Researcher: Which surface does the binder cover? The target is a Bacillus family 2 glycosyl transferase, possibly just one domain, and the binder is an antibody Fv.

Target sequence: MDIKKTITSLENLSQESLAFGEKFILIVEHKQINFEFFLNLKSTSDALLVLGSGAIDPKKHSLPVFHRHSWADEIACSSIFYNDPTLYLGNINIGWGQGDEEHFYLETISNIVIKIADILKIKPEKTTFYGSSAGGYTSLFLSGLFKGSTALVNNPQTIVYNYYQSHVLKMFEVSYKKKGLEDFPQHLRYRMNIPELYKKINYIPNIIYYQI

Starting Fv: VH: DVQLQESGPSLVKPSQTLSLTCSVTGDSVTRGFWSWIRKFPGNRLEYMGYVFGFGIIVYNPSLKSRISITRDTSKNQYYLDLNSVTTEDTATYYCANLQKAYWGQGTLVTVSA VL: DIVLTQSPATLSVTPGNSVSLSCRASQSVGNNLHWYQQKSHESPRLLIKAASTLMSGIPSRFSGSGSGTDFTLSINSVETEDFGMYFCQQHNFPRITFGGGTKLEIK

Co-folded model of the target and the binder:
């Protein structure tokens, strides 16, 4: 593998962690978890595209997975692809950024992306989160947390626990050591439910549903 | 209600830059996907690139080194620059929003000495 | 990359007869396959979106079918106004691809 890797922590993430004009992998450690990103940053652009992944195919992919990162050559602005570290917690193909009860990984991904955008001097209004299916879910979530940004989504899940139960139940077991929604804390349901998130934060981002 | 209109030169010399303007009325260039597409004399369509949101730009990789798409939100316009043209760039150029199925009328640009 | 292959390249038909136009994708595009008509000196016009959804104002003699990699545009009882070019198009964000087209002409 000839792709450059840069390793830092969330606390130490700075302008020196970032490179322009070349593709590289950024690994940001937080609470002993590695958050992995594929970056293609452009110094001449004030716009940022942040891309999430859908379900993985374990026969074809090893972690980290950055679905469609070959798209980077077509994207003229800065782009960031994120892996879901939940996928390391067990034998699951979809994690929805859940992490575990004590550490919600999607929140940490949000904090890292916001810090990168701030280092790059890219305003929330110039930031778009894209994804399909599970990546659509995480894009709707992240755009909610980065107030002013846009979500661009293809057929996203919006309520995780309404998805195919075999995947949902595996995620509850791996992430939360729970049997399912019935024994899951009510106050944490927003982690799996976009309407509940938006109600909790009293905000709805700009959302573009791309279905053509 | 929504209209897209291409404008620019109809004749460009080889090695020069082809520059086109798309003027949009009835919708904002800050919303949705705003693209450039061309049709060659043999009736082949080629997607060239698009801009969406507040400055996300995507190019066809085959044109990446030569193409620039920009916009001016105060004029509600977006632009195509294609550098170092050859006679193979002779085509009818369209601005379009494929998501909403809006197309301009097209403008024929001939590259000839 | 996603390649769309249209066949046949040219289709000659007598008005009143029915035809089917093929579009094959090099990899699955789900139902994200769209059909355009382009007559001489006109802009492309969207006929069918998402494989099978007929656009408003398009005659009911047009229909689309298929999913994944194999798609068909059907025209029942072709009319003289239907002659022209037909293109399939896909958008698997960020990639946009057009097929090579099928010319529908009078027999």
């Amino acid at each position: 593998m000839d792709i450059k890797k840069t390793i830092t922590s969330l606390e130490n993430l700075s302008q020196e962690s970032l490179a322009f004009g070349e593709k590289f992998i950024l690994i940001v450690e937080h609470k002993q978890i590695n958050f992995e990103f594929f970056l293609n940053l452009k110094s001449t652009s004030d716009a940022l595209l942040v891309l999430g992944s859908g379900a993985i195919d374990p026969k074809k992919h090893s972690l980290p997975v950055f679905h469609r990162h070959s798209w980077a050559d077509e994207i003229a602005c800065s782009s960031i692809f994120y892996n879901d570290p939940t996928l390391y917690l067990g034998n699951i193909n979809i994690g929805w950024g859940q992490g575990d009860e004590e550490h919600f990984y999607l929140e940490t991904i949000s904090n890292i992306v916001i810090k990168i955008a701030d280092i790059l001097k890219i305003k929330p209004e110039k930031t778009t989160f894209y994804g399909s299916s599970a990546g659509g879910y995480t894009s709707l979530f992240l755009s909610g947390l980065f107030k002013g940004s846009t979500a661009l989504v293809n057929n996203p899940q919006t309520i995780v626990y309404n998805y195919y139960q075999s995947h949902v139940l595996k995620m509850f077991e791996v992430s939360y050591k729970k049997k399912g929604l019935e024994d899951f804390p009510q106050h944490l349901r927003y982690r799996m439910n976009i309407p509940e998130l938006y109600k909790k934060i009293n905000y709805i981002p700009n959302i573009i549903y791309y279905q053509i | 209600d929504v209209q897209l209109q291409e404008s620019g030169p109809s004749l460009v010399k080889p090695s020069q830059t082809l520059s086109l303007t798309c003027s949009v009325t009835g919708d904002s260039v800050t919303r949705g996907f705003w693209s450039w597409i061309r049709k060659f004399p043999g009736n082949r369509l080629e997607y060239m690139g698009y801009v969406f949101g507040f400055g996300i730009i995507v190019y066809n990789p085959s044109l990446k080194s030569r193409i620039s798409i920009t916009r001016d939100t105060s004029k509600n316009q977006y632009y195509l620059d294609l550098n170092s043209v050859t006679t193979e760039d002779t085509a009818t150029y369209y601005c379009a929003n494929l998501q909403k199925a809006y197309w301009g009328q097209g403008t024929l640009v001939t590259v000839s000495a | 990359d996603i390649v769309l292959t249209q066949s046949p390249a040219t289709l000659s038909v007598t008005p009143g007869n029915s035809v089917s136009l093929s579009c094959r994708a090099s990899q699955s595009v789900g139902n994200n396959l769209h059909w355009y008509q382009q007559k001489s000196h006109e802009s492309p016009r969207l006929l069918i979106k998402a494989a099978s959804t007929l656009m408003s104002g398009i005659p009911s003699r047009f229909s689309g079918s298929g999913s994944g990699t194999d798609f068909t545009l059907s025209i029942n009882s072709v009319e003289t106004e239907d002659f022209g070019m037909y293109f399939c198009q896909q958008h698997n964000f960020p990639r946009i691809t057009f097929g090579g087209g099928t010319k529908l002409e009078i027999k």

Modeller: It covers a largely hydrophobic patch of strands, including Leu49, Tyr130 and Leu152, flanked by the Arg68–Cys77 stretch and the Tyr210–Ile212 tail. Target residues are unprefixed; H: and L: mark the antibody's heavy and light chains, each numbered sequentially. All structures and binding effects here are model predictions, not experimental findings. Each mutant is compared with the baseline, the best design so far.

Researcher: H:Ile56→Leu with L:Pro94→Ala: keep or toss?

Modeller: Toss; predicted binding worsens greatly. In the baseline, H:Ile56 rests against Leu49, Cys77 and Thr128, and L:Pro94 against Trp71 and Glu74. The mutant has no reliable pose, and either substitution could be responsible.

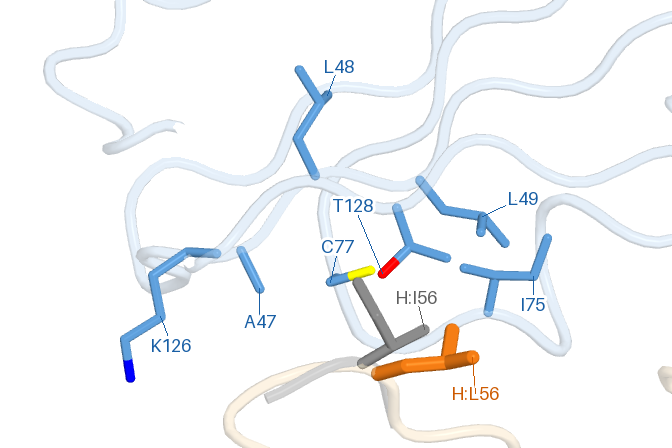
H:Ile56→Leu near Leu49, Cys77 and Thr128, with the old side chain gray, the new orange and target residues blue. These views use one predicted model apiece and draw its polar contacts as dashes; the text goes by what most predictions agree on, which may be fewer bonds.

Researcher: How does a mutant with H:Phe33→Val, H:Phe52→Leu, H:Leu98→Ile and L:Phe93→Tyr bind?

Modeller: Far more weakly, by prediction, with no dependable placement. H:Phe33 covers Leu152 and Tyr210, H:Phe52 meets Leu152, L:Phe93 meets Leu49 and Tyr130, and H:Leu98 grazes Ile212. Shrinking rings and adding a hydroxyl may spoil this hydrophobic cover.

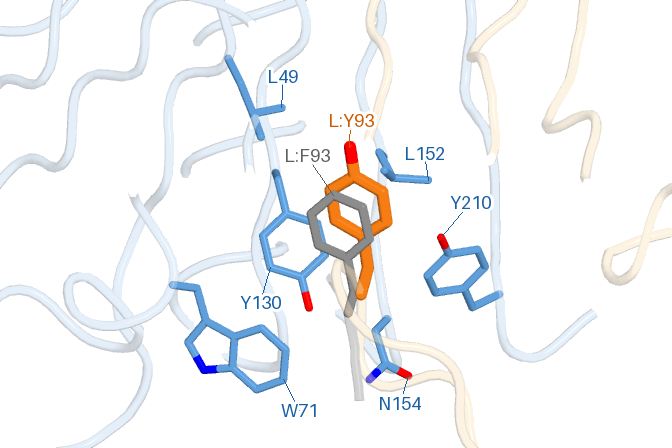
L:Phe93→Tyr near Leu49, Tyr130 and Leu152.

Researcher: Would H:Gly55→Ile with L:Pro94→Thr hurt the grip?

Modeller: Yes, severely, the prediction says, leaving no credible pose. H:Gly55 skims Ala47 and Cys77, where a branched side chain may not fit, while threonine replaces the proline ring against Trp71. Their effects cannot be separated.

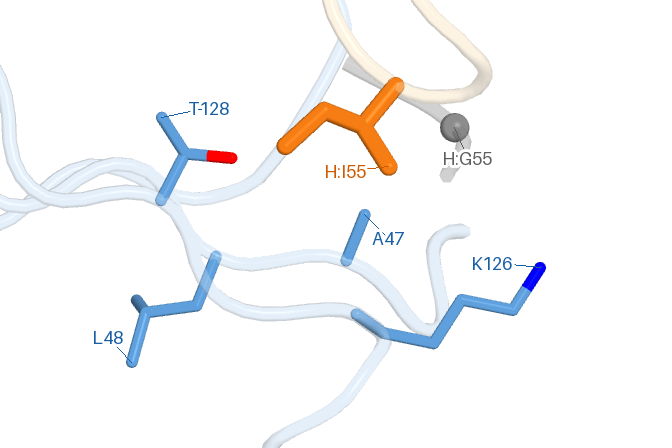
H:Gly55→Ile near Ala47 and Thr128.

Researcher: Does H:Ile56→Thr gain or lose affinity?

Modeller: It loses a great deal of predicted affinity. Threonine gives up Leu49 and only brushes Cys77 and Thr128. New hydrogen bonds, from H:Tyr50 to Tyr210 and L:Asn92 to Arg68, do not compensate. This spot apparently needs more nonpolar bulk.

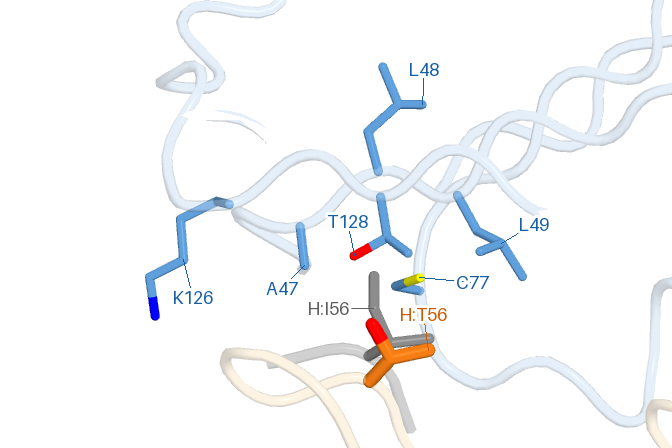
H:Ile56→Thr near Leu49, Cys77 and Thr128.

Researcher: Keep or toss H:Phe54→Leu, H:Gln99→Asn, L:His34→Phe and L:Arg95→Tyr together?

Modeller: Toss; modelled binding is far worse and the pose uncertain. H:Phe54 and H:Gln99 touch the target only lightly. Phenylalanine cannot reproduce L:His34's hydrogen bond to the Ile212 backbone, nor tyrosine L:Arg95's salt bridge with Glu74, so those losses are plausible causes.

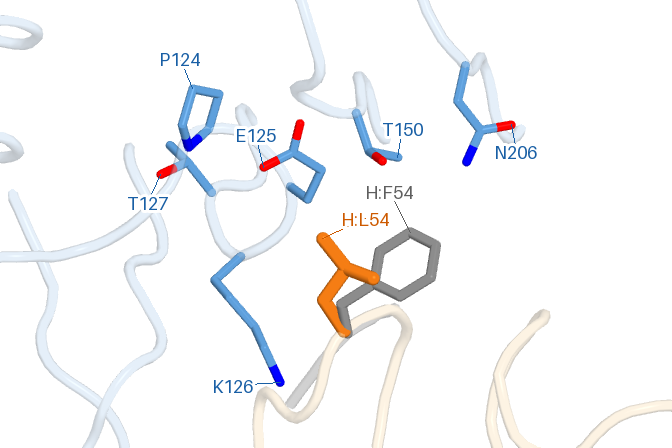
H:Phe54→Leu, laid onto the baseline's pose, near Lys126, Thr150 and Asn206.

Researcher: Describe how L:Pro94→Ile binds.

Modeller: More weakly than the baseline, by prediction. Isoleucine retains Trp71 and Glu74 and adds Ile75, but H:Lys64 loses its salt bridge with Asp73. Proline may hold the loop in a shape that matters more than extra contact.

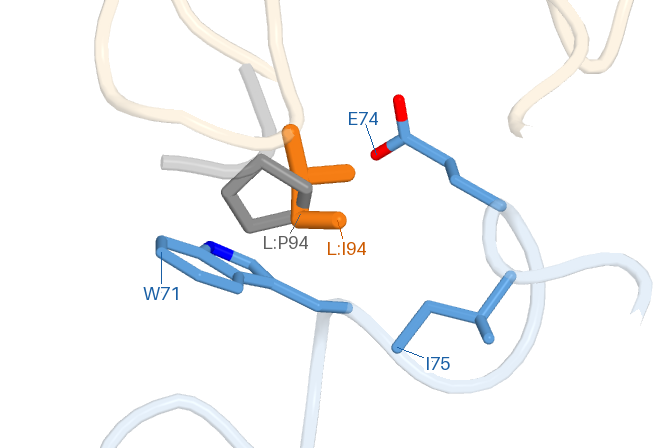
L:Pro94→Ile beside Trp71, Glu74 and Ile75.

Researcher: Would H:Leu98→Phe with L:Asn92→Tyr hurt binding?

Modeller: No, they are predicted to improve it, and this becomes the baseline. H:Phe98 lies against Tyr210, where leucine only grazed Ile212. L:Tyr92 turns glancing contact with Arg68 and Trp71 into packing and hydrogen-bonds to Arg68. H:Gln99 also bonds to the Tyr209 backbone. Both rings seem to fill loosely covered space, though neither is tested alone.

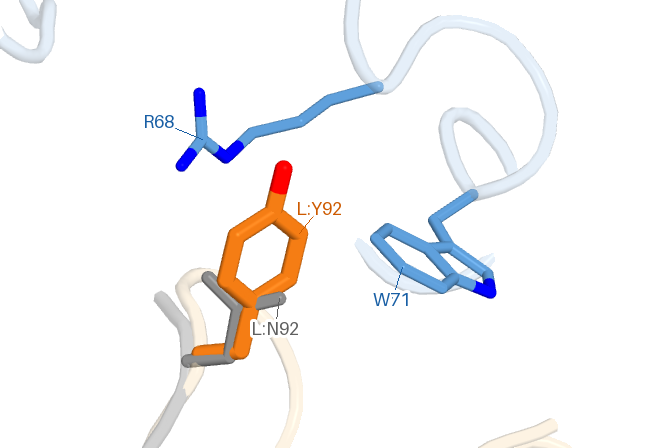
L:Asn92→Tyr beside Arg68 and Trp71.

Researcher: Does combining H:Gly55→Ala, L:Tyr92→Gln, L:Phe93→Tyr and L:Arg95→Leu gain or lose affinity?

Modeller: It loses heavily in the prediction, with no settled pose. The mutant removes the ring against Arg68 and Trp71 and the charge facing Glu74, brings a hydroxyl toward Leu49 and Leu51, and adds bulk near Ala47. Any of these could contribute.

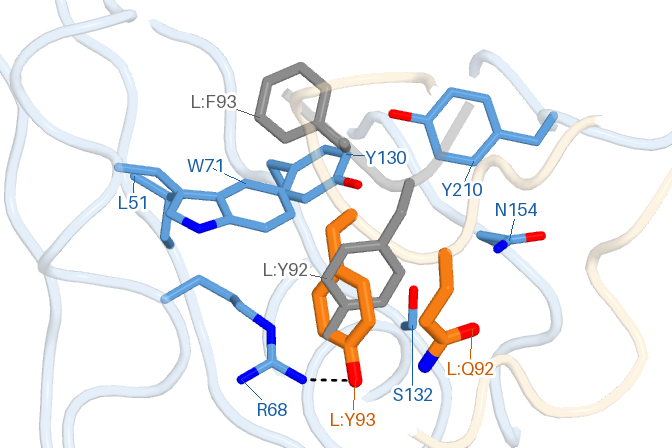
L:Phe93→Tyr and L:Tyr92→Gln near Arg68, Trp71 and Tyr130.

Researcher: H:Val58→Ile: keep or toss?

Modeller: Either; predicted binding is about the same, so the baseline stays. The longer side chain trades Glu74 for Ile75, while L:Phe93 loses Leu51. Contact seems to shift rather than grow.

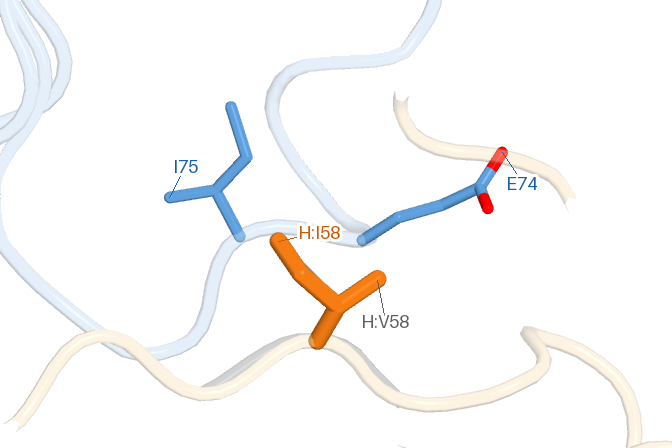
H:Val58→Ile beside Glu74 and Ile75.

Researcher: How does H:Val58→Ile bind when joined by H:Phe52→Ile, L:Ala50→Leu and L:Ala51→Val?

Modeller: More tightly, by prediction, and all four enter the baseline. H:Ile52 keeps Leu152, and H:Ile58 spans Glu74 and Ile75. H:Tyr50 now packs against Tyr210 as H:Phe98 lets go. Neither light-chain position steadily touches the target, before or after. Since H:Val58→Ile alone is neutral, the gain probably involves the others, but the contacts don't show how.

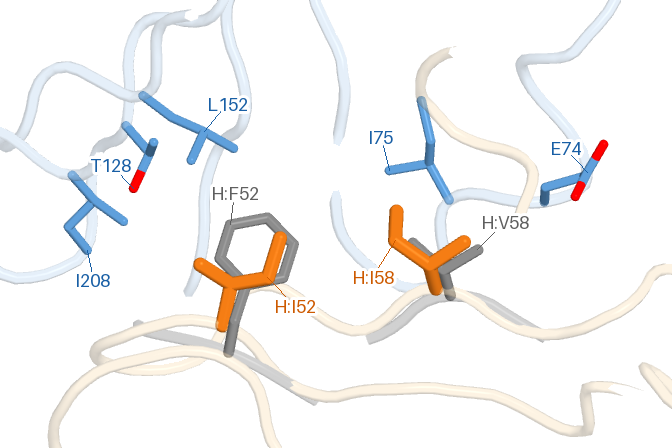
H:Phe52→Ile and H:Val58→Ile near Leu152, Glu74 and Ile75.

Researcher: Would L:Lys49→Arg hurt the grip?

Modeller: No, predicted binding holds roughly steady, and lysine stays. Both side chains lie against Ile212. Arginine adds a hydrogen bond to its backbone, with no evident benefit.

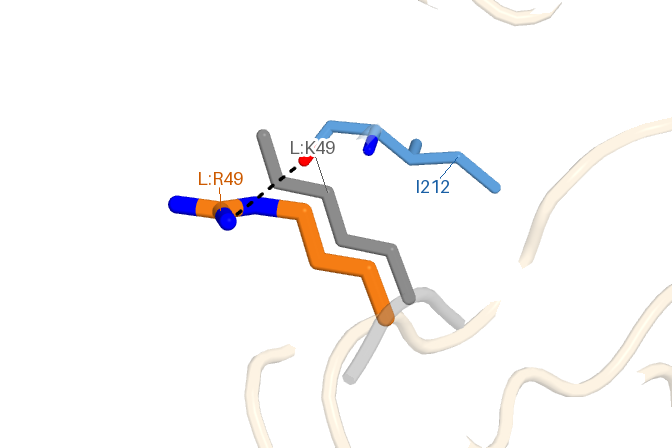
L:Lys49→Arg beside Ile212.

Researcher: Does L:Phe93→Tyr alone gain or lose affinity?

Modeller: It loses predicted affinity sharply, and no trustworthy pose remains. L:Phe93 nestles among Leu49, Leu51, Tyr130 and Tyr210, its backbone hydrogen-bonded to Arg68. The added hydroxyl probably finds no room or no partner there, which could also account for the earlier mutants carrying it.

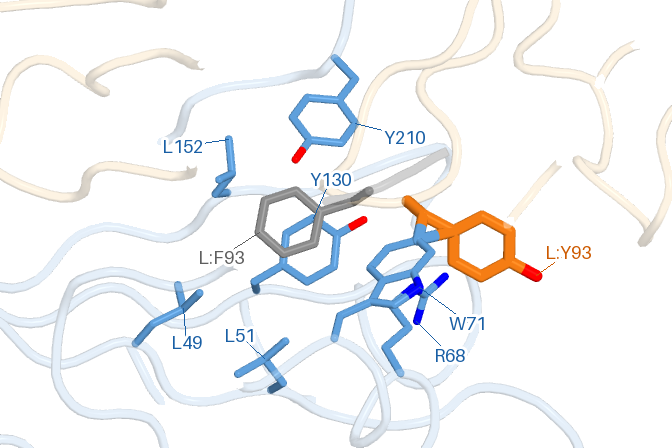
L:Phe93→Tyr among Leu49, Leu51, Tyr130 and Tyr210.

Researcher: Keep or toss H:Ile58→Val, H:Tyr59→Lys, L:Pro94→Ile and L:Ile96→Thr together?

Modeller: Toss; computed binding is far worse. H:Lys59 preserves the Ala76 contact and the backbone bond to Glu74, but H:Val58 loses Ile75, L:Ile94 loses Glu74, and L:Thr96 no longer brushes Tyr210. H:Tyr50 also leaves Tyr210, and H:Ile52 leaves Leu152. Despite some new contacts elsewhere, the central packing appears to loosen.

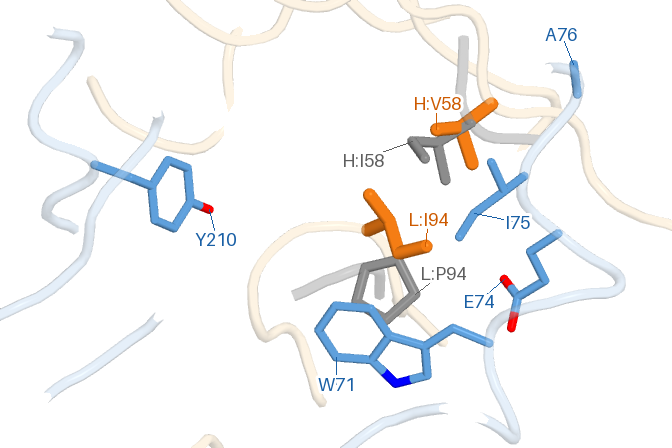
L:Pro94→Ile and H:Ile58→Val near Trp71, Glu74 and Ile75.

Researcher: Describe how L:Phe93→Val binds.

Modeller: Far more weakly, the model predicts, without a convincing pose. Valine is nonpolar but probably too short to span Leu49, Leu51, Tyr130 and Tyr210. Taken with the tyrosine result, this suggests a pocket closely matched to phenylalanine.

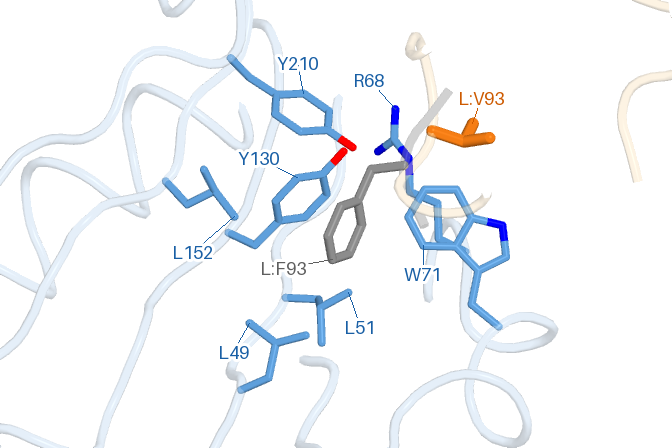
L:Phe93→Val among Leu49, Leu51, Tyr130 and Tyr210.

Researcher: Would H:Ile57→Val hurt binding?

Modeller: No, it is expected to hold about steady; the baseline keeps isoleucine. Valine retains both the packing and the backbone-to-backbone hydrogen bond with Ala76, so the extra carbon seems dispensable. H:Phe54 loses a backbone bond to Lys126 at little apparent cost.

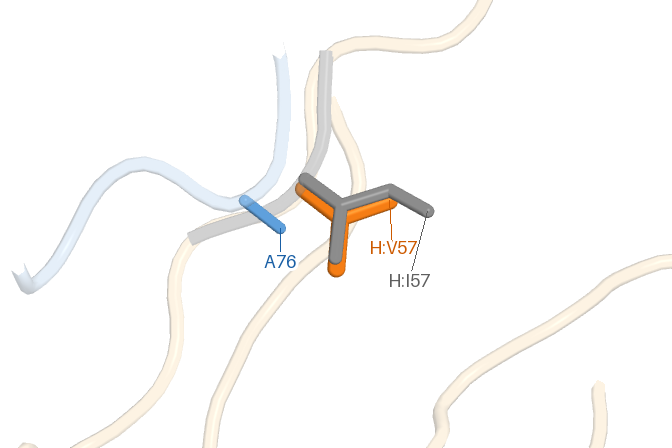
H:Ile57→Val beside Ala76.

Researcher: Does H:Gly32→Pro gain or lose affinity?

Modeller: It gains predicted affinity and joins the baseline. Glycine has no steady contact, whereas proline sits against Ile208. H:Phe33 and H:Phe54 now reach Ile208 too, and H:Phe54 meets Thr150, though its Lys126 bond and H:Ile57's packing on Ala76 disappear. Proline likely supplies nonpolar surface while stiffening the loop.

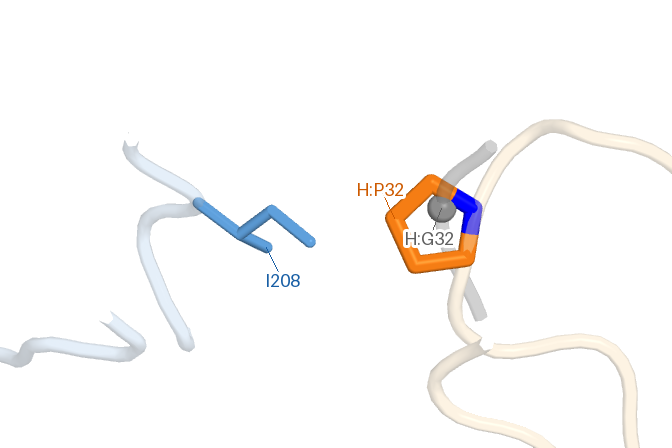
H:Gly32→Pro beside Ile208.

Researcher: H:Phe98→Tyr with L:His91→Phe: keep or toss?

Modeller: Toss; predicted binding worsens. H:Phe98, back against Tyr210 in this baseline, shifts to Ile212 as tyrosine. L:Phe91 still touches Tyr210 but lacks the histidine's backbone hydrogen bond to it and its Ile212 contact. H:Tyr50 also releases Tyr210, and H:Phe54 releases Ile208. Together the substitutions seem to unsettle the hold on the tail.

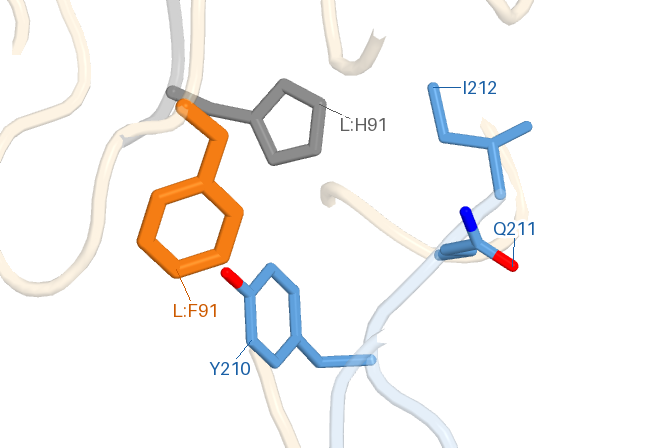
L:His91→Phe beside Tyr210, Gln211 and Ile212.

Researcher: Which design is best overall?

Modeller: The one carrying H:Gly32→Pro, H:Phe52→Ile, H:Val58→Ile, H:Leu98→Phe, L:Ala50→Leu, L:Ala51→Val and L:Asn92→Tyr. It is predicted to bind far better than the start, with a confidently modelled interface.

Final Fv: VH: DVQLQESGPSLVKPSQTLSLTCSVTGDSVTRPFWSWIRKFPGNRLEYMGYVIGFGIIIYNPSLKSRISITRDTSKNQYYLDLNSVTTEDTATYYCANFQKAYWGQGTLVTVSA VL: DIVLTQSPATLSVTPGNSVSLSCRASQSVGNNLHWYQQKSHESPRLLIKLVSTLMSGIPSRFSGSGSGTDFTLSINSVETEDFGMYFCQQHYFPRITFGGGTKLEIK

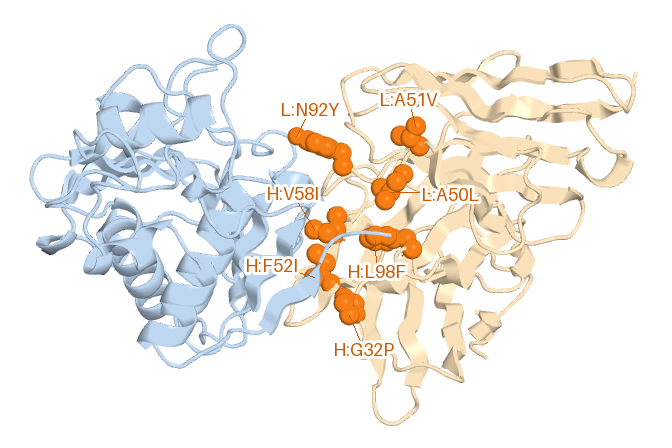
The final complex, with the target pale blue, the binder pale orange and side chains differing from the start as orange spheres.

Researcher: What does this target want from a binder?

Modeller: The predictions favor well-fitted nonpolar side chains over its strands: phenylalanine at L:93 against Leu49 and Tyr130, isoleucine at H:56 against Leu49 and Thr128, and proline at H:32 beside Ile208, with H:Phe33 and H:Ile52 covering Leu152.

Along the Arg68–Cys77 stretch, they favor proline at L:94 and, on evidence from combined substitutions, tyrosine at L:92 and arginine at L:95 to pair with Glu74. H:57 and H:59 supply backbone hydrogen bonds there. At the tail, the best design surrounds Tyr210 with the rings of H:Tyr50, H:Phe98 and L:His91.

Conservative swaps at H:57, H:58 and L:49 make little predicted difference. The predictions argue most clearly against adding a hydroxyl or cutting bulk at L:93, putting a small polar residue at H:56, and replacing the proline at L:94.